# Fitting an antibody to a RelE/ParE toxin

The surface covered by this antibody Fv combines an exposed strand near the target's N-terminus, neighbouring strands and the sides of two helices. The target is a type II toxin-antitoxin RelE/ParE family toxin from Planctomycetota, possibly one domain of it.

Target sequence: MSLPVVLGPRAQADLRDAFTWYEQQQAGLGRRCLADIGVTFRHIGLFPQGYQQVEGDVRAAPTHRFPYRVYYRLLANEVYVLGVLPDRTDPRHHQRRLARD

Starting design: VH: QVQLVQSGGEVKKPGASVKVSCKASGYTSKAYYLSWVRQAPGQGLEWMGWIFPYEGEPKYAQKVQGRVSMTIDTHTSTANMELRSLRSDDTAVYYCAKFRVVFTGSDPYYGLDVWGQGTTVTVSS VL: DVVMTQSPLSLPVTLGQPASISCRSSQSYNDELFGDLLSWFQQRPGQSPRRLIYKTSYLASGVPDRFSGSGSGTDFTLKISRVEAEDVGVYYCMQYVNQLITFGGGTKVEIK

A model of the two together, with the target as the first chain:
Amino acid sequence: MSLPVVLGPRAQADLRDAFTWYEQQQAGLGRRCLADIGVTFRHIGLFPQGYQQVEGDVRAAPTHRFPYRVYYRLLANEVYVLGVLPDRTDPRHHQRRLARD
Amino acid sequence: QVQLVQSGGEVKKPGASVKVSCKASGYTSKAYYLSWVRQAPGQGLEWMGWIFPYEGEPKYAQKVQGRVSMTIDTHTSTANMELRSLRSDDTAVYYCAKFRVVFTGSDPYYGLDVWGQGTTVTVSS
Amino acid sequence: DVVMTQSPLSLPVTLGQPASISCRSSQSYNDELFGDLLSWFQQRPGQSPRRLIYKTSYLASGVPDRFSGSGSGTDFTLKISRVEAEDVGVYYCMQYVNQLITFGGGTKVEIK
Repeated sequence: MSLPVVLGPRAQADLRDAFTWYEQQQAGLGRRCLADIGVTFRHIGLFPQGYQQVEGDVRAAPTHRFPYRVYYRLLANEVYVLGVLPDRTDPRHHQRRLARD
Repeated sequence: QVQLVQSGGEVKKPGASVKVSCKASGYTSKAYYLSWVRQAPGQGLEWMGWIFPYEGEPKYAQKVQGRVSMTIDTHTSTANMELRSLRSDDTAVYYCAKFRVVFTGSDPYYGLDVWGQGTTVTVSS
Repeated sequence: DVVMTQSPLSLPVTLGQPASISCRSSQSYNDELFGDLLSWFQQRPGQSPRRLIYKTSYLASGVPDRFSGSGSGTDFTLKISRVEAEDVGVYYCMQYVNQLITFGGGTKVEIK
């Protein structure tokens, strides 16, 4: 049974920023980025305790094909996504994923 | 099951302030928007703003920007909307309503799915 | 800056007959994760609004299936297949765009 994945206002803005960035690089790439983030949202809903806590009760789940991390809290009956941010450890990580294609 | 119970009606003079409270009961979720919507007599619904408990900056409709403050105490599940510098055209029923933006499968959705009973605020001299 | 325009403003209907309410948005918005986020609300006399339809065409829990929603882009429709006496009230469309909520002006449904 999957928990509902609730998107906060910051996470919604982050998704729009991610879409806009990739869609400017290539038409259709923004949709693929959002689809990848959506896969991560589904995995979090199924396995809400399966990802590492990174600060207090906040957990982080990496996306698979695009260089993002989903930051979330596990609440009693739901998941609260508070942000979806680019990987800050390696700016070239972003370019490397695109170059593989 | 969620209920939103609002504070009682109030009569105010122009220039005063009013604070309307909204308490959530019977519901344990904390990740929701609490929205305020008002309705002047014989008029339609007018959105005033929302607050999300875990992110501290509320969003206000432009028409009331500068006169409104929205807060929520997650401990008591009680939200407050304060409207200052009241005018006669602020006479209305004020509703709180909750909504969420929920990712479910491939099609996330939202809505103002629970509404308070309304609080009548009358501004008259 | 979204403006939602409903028509008609007043809709007298005969019991048992269909009714149709139109809502037009000033901007086309189709969110890549959310789709068209248009909802319909009913407000019976003396009551708080209640949600009928969300995401254009999905029926809210507890709402009779004589209600249906359709549309895309800027044009949306709420239909009642057979109007009942309890359907009297004002109907509002609402859109959630860029984290702002905008309501239509309302359509008053009355039994003639």

All structures and binding changes here are computed, and none has been checked by experiment. Numbering runs sequentially along each chain, without an antibody numbering scheme.

## Trial 1

Should VL Tyr29Gln + Gln99Tyr be considered a downgrade from the starting design?

Result: Yes, a predicted downgrade. In CDR-L1, VL Gln29 loses the tyrosine's hydrogen bond to target Arg16. In CDR-L3, VL Tyr99 keeps the contacts with target Pro9 and adds Gln12 and the Ala13 backbone, apparently without compensating. The start remains the working design.

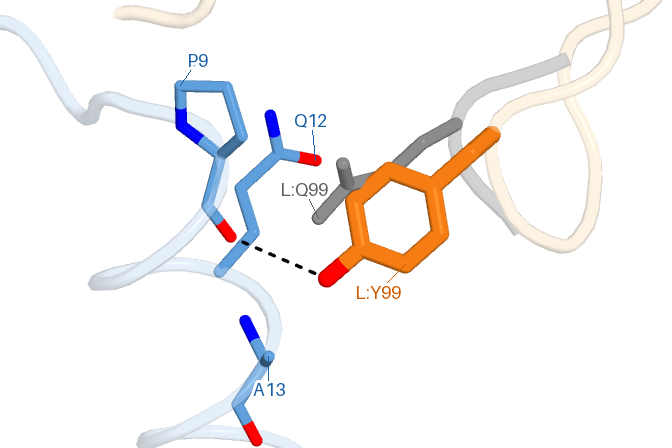
VL Gln99Tyr beside target Pro9, Gln12 and Ala13, with the old side chain gray, the new one orange and target residues blue. Here and below, any dashes link polar atoms that lie close in one sampled model; the text counts only contacts that most of the models share.

## Trial 2

Does VH Arg100Val + VL Gln99Phe weaken the interaction?

Result: No, it is predicted to be essentially unaffected. In CDR-H3, VH Val100 gives up a salt bridge to target Glu78 and packing against Val6. VL Phe99 trades a hydrogen bond for packing across target Pro9 and Gln12, which may offset the loss. Neither mutation is kept.

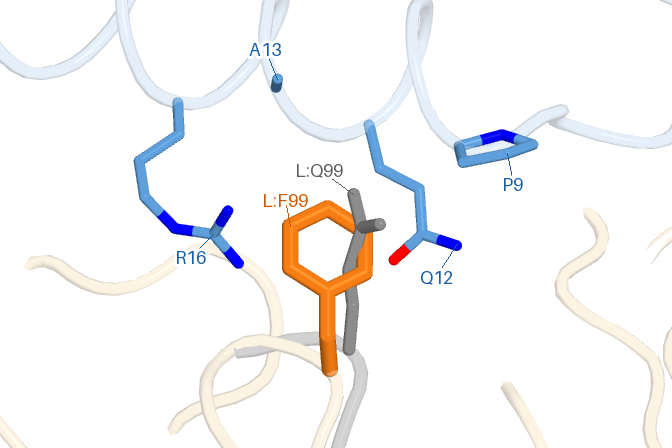
VL Gln99Phe beside target Pro9, Gln12, Ala13 and Arg16.

## Trial 3

In the model, does VH Tyr33Lys + Phe103Val tighten or loosen the complex?

Result: It loosens it greatly. VH Tyr33, in CDR-H1, rests on target Pro9 and hydrogen-bonds to Gln12, whereas lysine only grazes the proline. In CDR-H3, VH Val103 keeps its backbone bond to target Val5 but exchanges Gly38 for Leu7. Losing either ring could be costly, and both are retained.

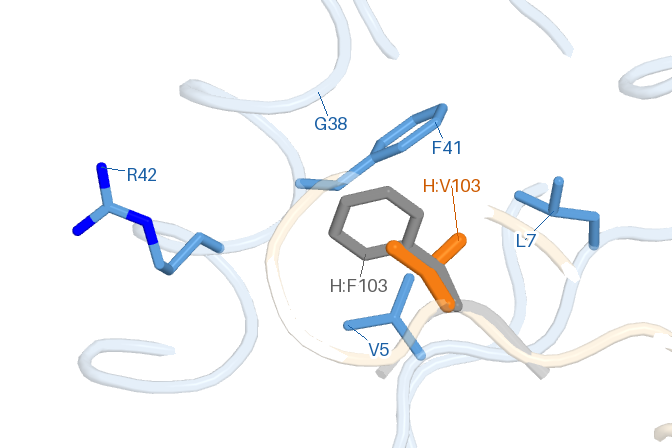
VH Phe103Val among target Val5, Leu7, Gly38 and Phe41.

## Trial 4

Is VH Phe103Tyr + VL Asp31Glu a step down from the working design?

Result: No, a lateral move in the prediction. VH Tyr103 still covers target Gly38 and Phe41, though it stops packing against Val5. VL Glu31, in CDR-L1, preserves the salt bridge to target Arg16. Similar chemistry seems to do a similar job, and the working design stands.

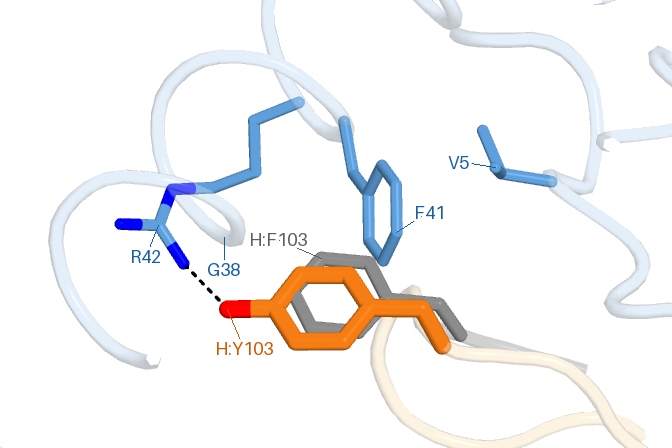
VH Phe103Tyr near target Val5, Gly38, Phe41 and Arg42.

## Trial 5

Does VH Phe103Tyr + VL Tyr29Val weaken the hold on the target?

Result: No, predicted binding hardly changes. VH Tyr103 reproduces the phenylalanine's contacts, while VL Val29 cannot hydrogen-bond to target Arg16. That bond therefore looks dispensable, so its loss alone probably does not explain trial 1. Neither mutation is adopted.

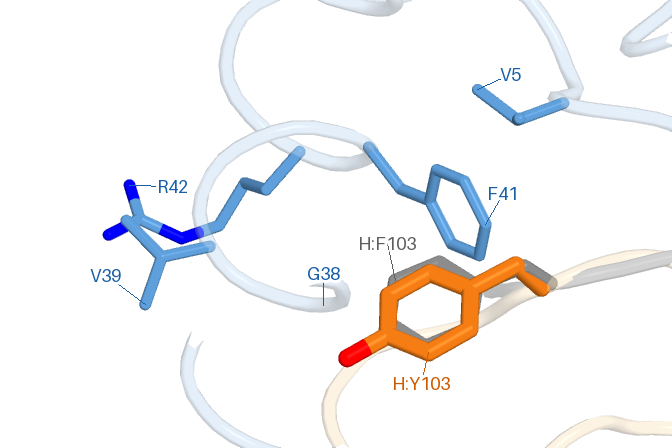
VH Phe103Tyr with target Val5, Gly38, Val39, Phe41 and Arg42.

## Trial 6

Does VH Phe52His + Val101Tyr make the modelled complex tighter or looser?

Result: Looser. In CDR-H2, VH His52 gains a hydrogen bond to target Tyr80 but abandons Gly8 and Pro9, perhaps because a smaller, polar ring suits that surface less. VH Tyr101, in CDR-H3, retains valine's contacts with target Leu7 and Gln12. The pair is dropped.

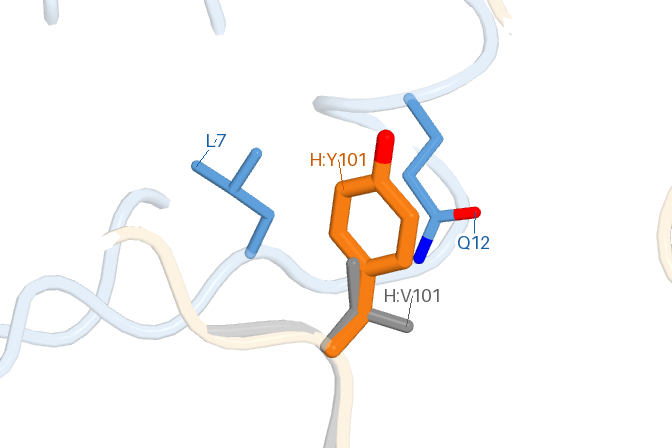
VH Val101Tyr beside target Leu7 and Gln12.

## Trial 7

Should VH Phe103Tyr + Thr104Gln count as a downgrade?

Result: No, a predicted upgrade. VH Tyr103 keeps the old ring's contacts and adds a hydrogen bond to target Arg42. VH Gln104 brushes the same arginine, where threonine had no lasting contact. The tyrosine formed no such bond in trials 4 and 5, so its new neighbour may help position it. Both mutations enter the working design.

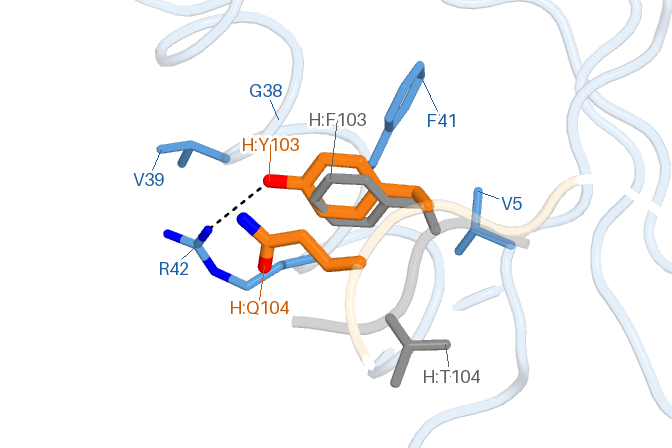
VH Phe103Tyr + Thr104Gln near target Val5, Gly38, Phe41 and Arg42.

## Trial 8

Does VH Tyr33Pro + VL Asn98Phe weaken the interaction?

Result: Yes, predicted binding is much weaker. VH Pro33 loses target Pro9 and Gln12 and only skims Tyr80; its rigid backbone may also distort the loop. In CDR-L3, VL Phe98 forfeits the hydrogen bond that asparagine makes to target Arg16 in the working design. Both are discarded.

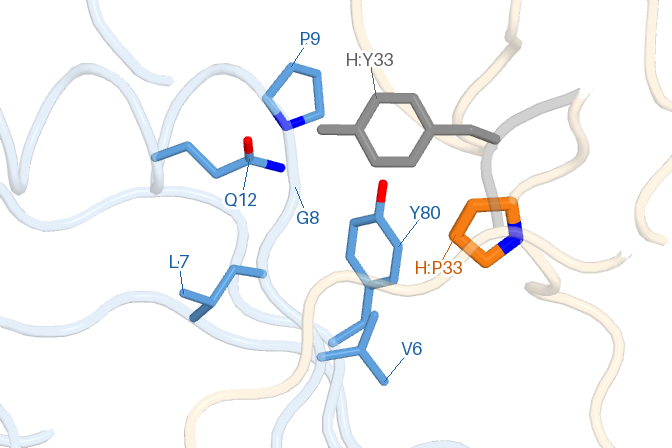
VH Tyr33Pro near target Pro9, Gln12 and Tyr80.

## Trial 9

In the model, does VH Tyr33His + Tyr54Arg tighten or loosen the complex?

Result: It loosens it. VH His33 gives up target Pro9 and Gln12 for marginal contact with Leu7 and Gly8, suggesting that not just any ring will do. In CDR-H2, VH Arg54 replaces packing against target Leu75 and Tyr80 with a positive charge near Arg73, a likely repulsion. Both tyrosines stay.

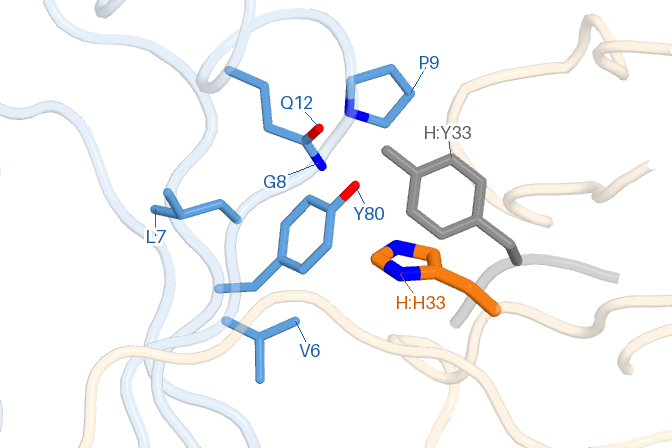
VH Tyr33His near target Leu7, Gly8, Pro9 and Gln12.

## Trial 10

Is VH Arg100His + VL Tyr96Asn a downgrade?

Result: Yes, a large one by prediction. VH His100, shorter and mostly uncharged, loses target Val6 and the Glu78 salt bridge. In CDR-L3, VL Asn96 loses tyrosine's hydrogen bond to target Gln12. Trial 2 tolerates the arginine's removal and trial 5 the lapse of that bond, so neither lost contact alone readily explains the drop. The pair is set aside.

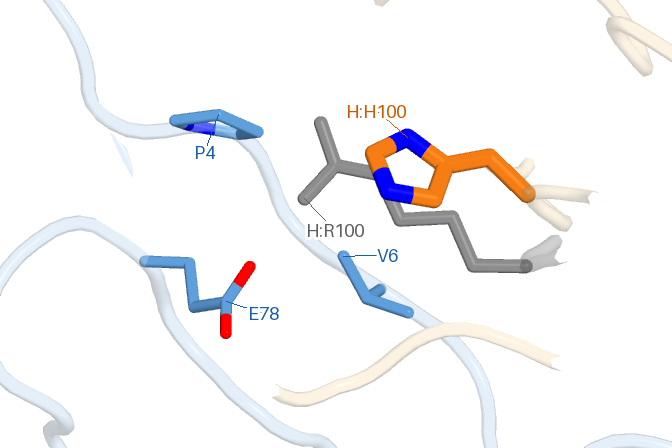
VH Arg100His near target Pro4, Val6 and Glu78.

## Trial 11

Does VH Lys30Arg + Tyr103Met weaken the interaction?

Result: No, it is predicted to tighten. In CDR-H1, VH Arg30 and its neighbour Ala31 recover backbone hydrogen bonds to target Glu78 that lapsed in trial 7. VH Met103 keeps the Val5 backbone bond, leaves target Gly38 and Arg42, and settles against Leu7 and Phe41. A flexible, nonpolar chain may fit that patch well, though the credit cannot be divided. Both mutations join the working design.

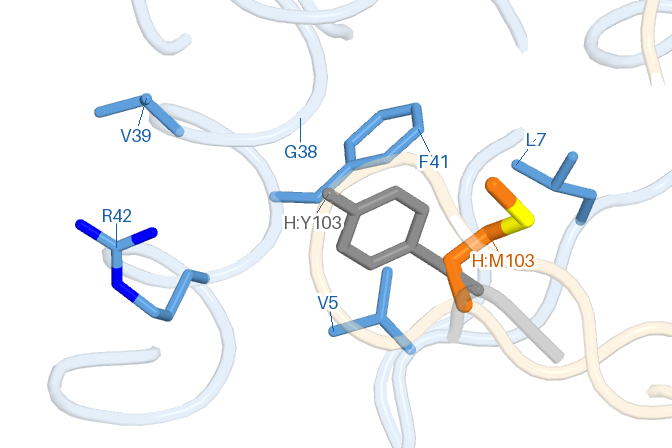
VH Tyr103Met among target Val5, Leu7, Gly38, Phe41 and Arg42.

## Trial 12

Does VH Ala31Arg + Met103Tyr tighten or loosen the computed complex?

Result: It loosens it sharply. VH Ala31 fits against target Val6 and Tyr80 and bonds to Glu78 through its backbone. Arginine reaches target Asp101 for a salt bridge, but loses Val6 and Glu78, approaches the like-charged Arg73 and appears to displace VH Tyr54 from Leu75. VH Tyr103 exchanges target Leu7 for Gly38. Neither mutation is kept.

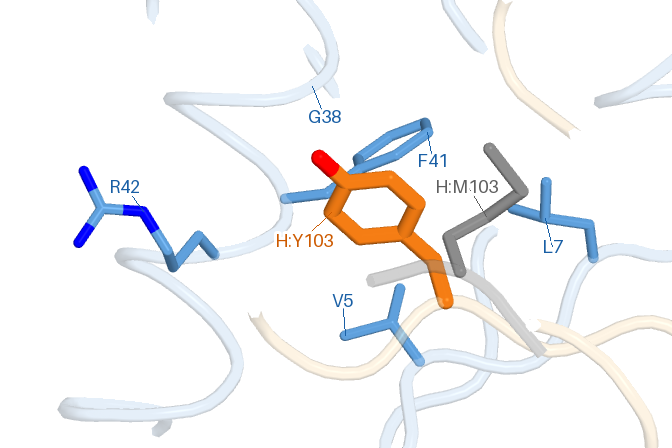
VH Met103Tyr beside target Val5, Leu7, Gly38 and Phe41.

## Trial 13

Should VH Tyr33Gly + VL Gln99Leu be considered a downgrade?

Result: Yes, a predicted downgrade. VH Gly33 has no side chain to offer target Pro9 or Gln12, and nearby VH Phe52 loses target Gly8 and Tyr80. VL Leu99 packs against target Pro9 and Gln12, where glutamine now makes only glancing contact with the proline, but seemingly cannot stand in for the ring. The working design is unchanged.

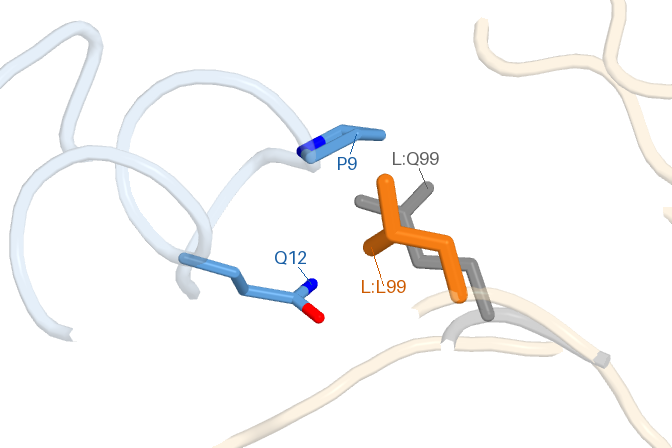
VL Gln99Leu beside target Pro9 and Gln12.

## Trial 14

Does VH Ser29Arg + VL Phe34Leu weaken the interaction?

Result: No, the predicted interaction is about the same. In CDR-H1, VH Arg29 swaps serine's hydrogen bond to target Glu78 for a salt bridge to Asp57, while nearing Arg73. In CDR-L1, VL Leu34 leaves target Leu7 and only grazes Gln12 and Arg16. Gains and losses may cancel, and the pair is not adopted.

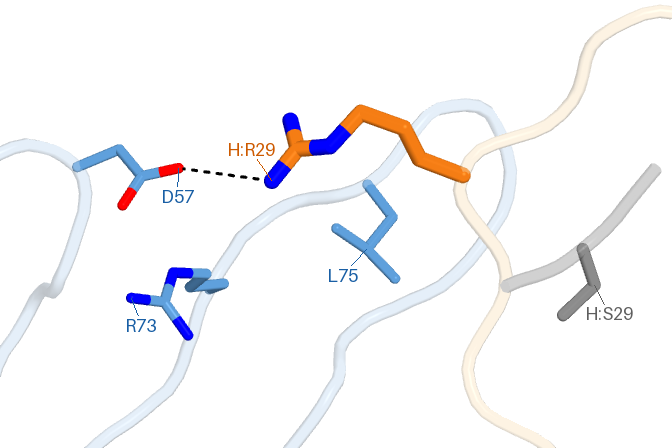
VH Ser29Arg near target Asp57, Arg73 and Leu75, with the old binder overlaid on the new pose.

## Trial 15

In the model, does VH Met103Tyr + VL Asp31Glu tighten or loosen the complex?

Result: It loosens it. VL Glu31 maintains the salt bridge to target Arg16, while VH Tyr103 leaves target Leu7 without regaining Arg42. The same two residues are neutral against phenylalanine and aspartate in trial 4, which hints that methionine is the better fit. The working design stands.

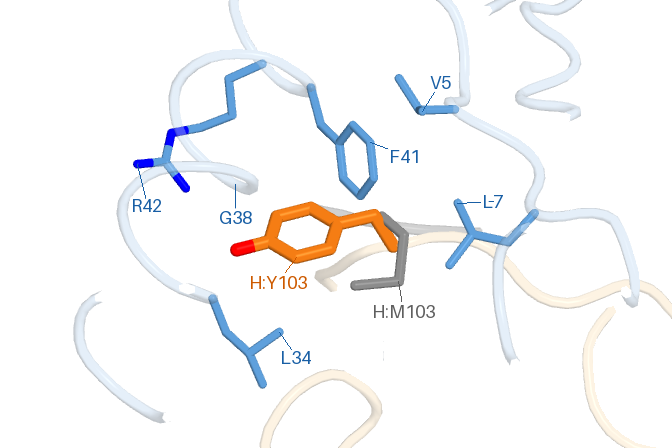
VH Met103Tyr among target Val5, Leu7, Gly38, Phe41 and Arg42.

## Trial 16

Is VH Tyr54Phe + Val101Ala a step down?

Result: Yes, the prediction is worse. VH Phe54 keeps target Leu75 and Tyr80 but loses contact with Arg73. VH Ala101 preserves the backbone bond to target Leu7 yet no longer packs against Leu7 or Gln12. Trimming both side chains probably leaves the interface less filled, and neither mutation is kept.

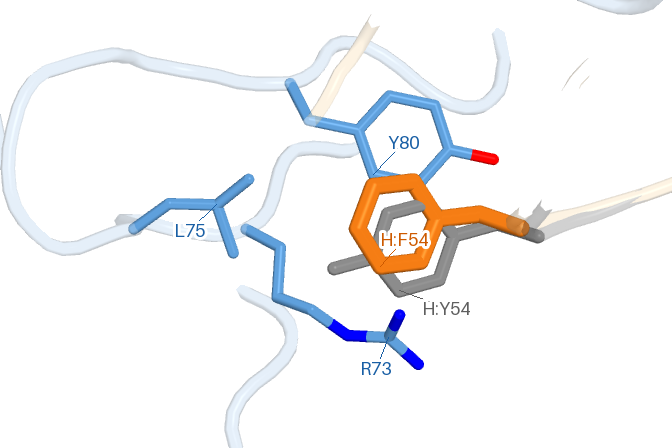
VH Tyr54Phe beside target Arg73, Leu75 and Tyr80.

## What this target wants

The best design comes from trial 11 and carries VH Lys30Arg + Phe103Met + Thr104Gln. It is predicted to bind better than the start, with a confidently modelled interface.

Final design: VH: QVQLVQSGGEVKKPGASVKVSCKASGYTSRAYYLSWVRQAPGQGLEWMGWIFPYEGEPKYAQKVQGRVSMTIDTHTSTANMELRSLRSDDTAVYYCAKFRVVMQGSDPYYGLDVWGQGTTVTVSS VL: DVVMTQSPLSLPVTLGQPASISCRSSQSYNDELFGDLLSWFQQRPGQSPRRLIYKTSYLASGVPDRFSGSGSGTDFTLKISRVEAEDVGVYYCMQYVNQLITFGGGTKVEIK

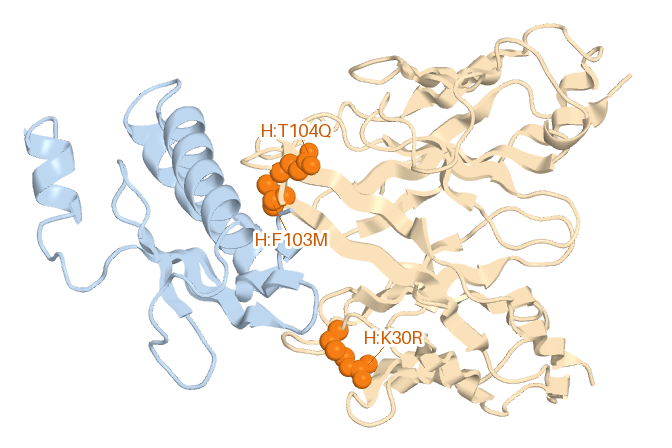
The final complex, with the target pale blue, the binder pale orange and side chains that differ from the start as orange spheres.

The predictions favor a CDR-H3 that pairs with the target's exposed strand, through backbone bonds from VH Val101 to target Leu7 and from VH Met103 to target Val5. Valine supplies useful nonpolar bulk at the first position, and methionine, alongside VH Arg30 and Gln104, looks best at the second, against target Leu7 and Phe41.

They also favor aromatic cover around target Pro9 and Tyr80 from VH Tyr33, Phe52 and Tyr54. Every pair that replaces VH Tyr33 fares worse, although none isolates it. A small VH Ala31 suits a CDR-H1 lying close to target Glu78. The best design also keeps VL Tyr96 bonded to target Gln12 and an acid at VL position 31 facing target Arg16, while VL Tyr29 appears replaceable.

The predictions argue against stripping side chains from these packed positions, and against arginine at VH position 31 or 54, where it crowds target Arg73. A new salt bridge or hydrogen bond seems a poor bargain when it costs close packing.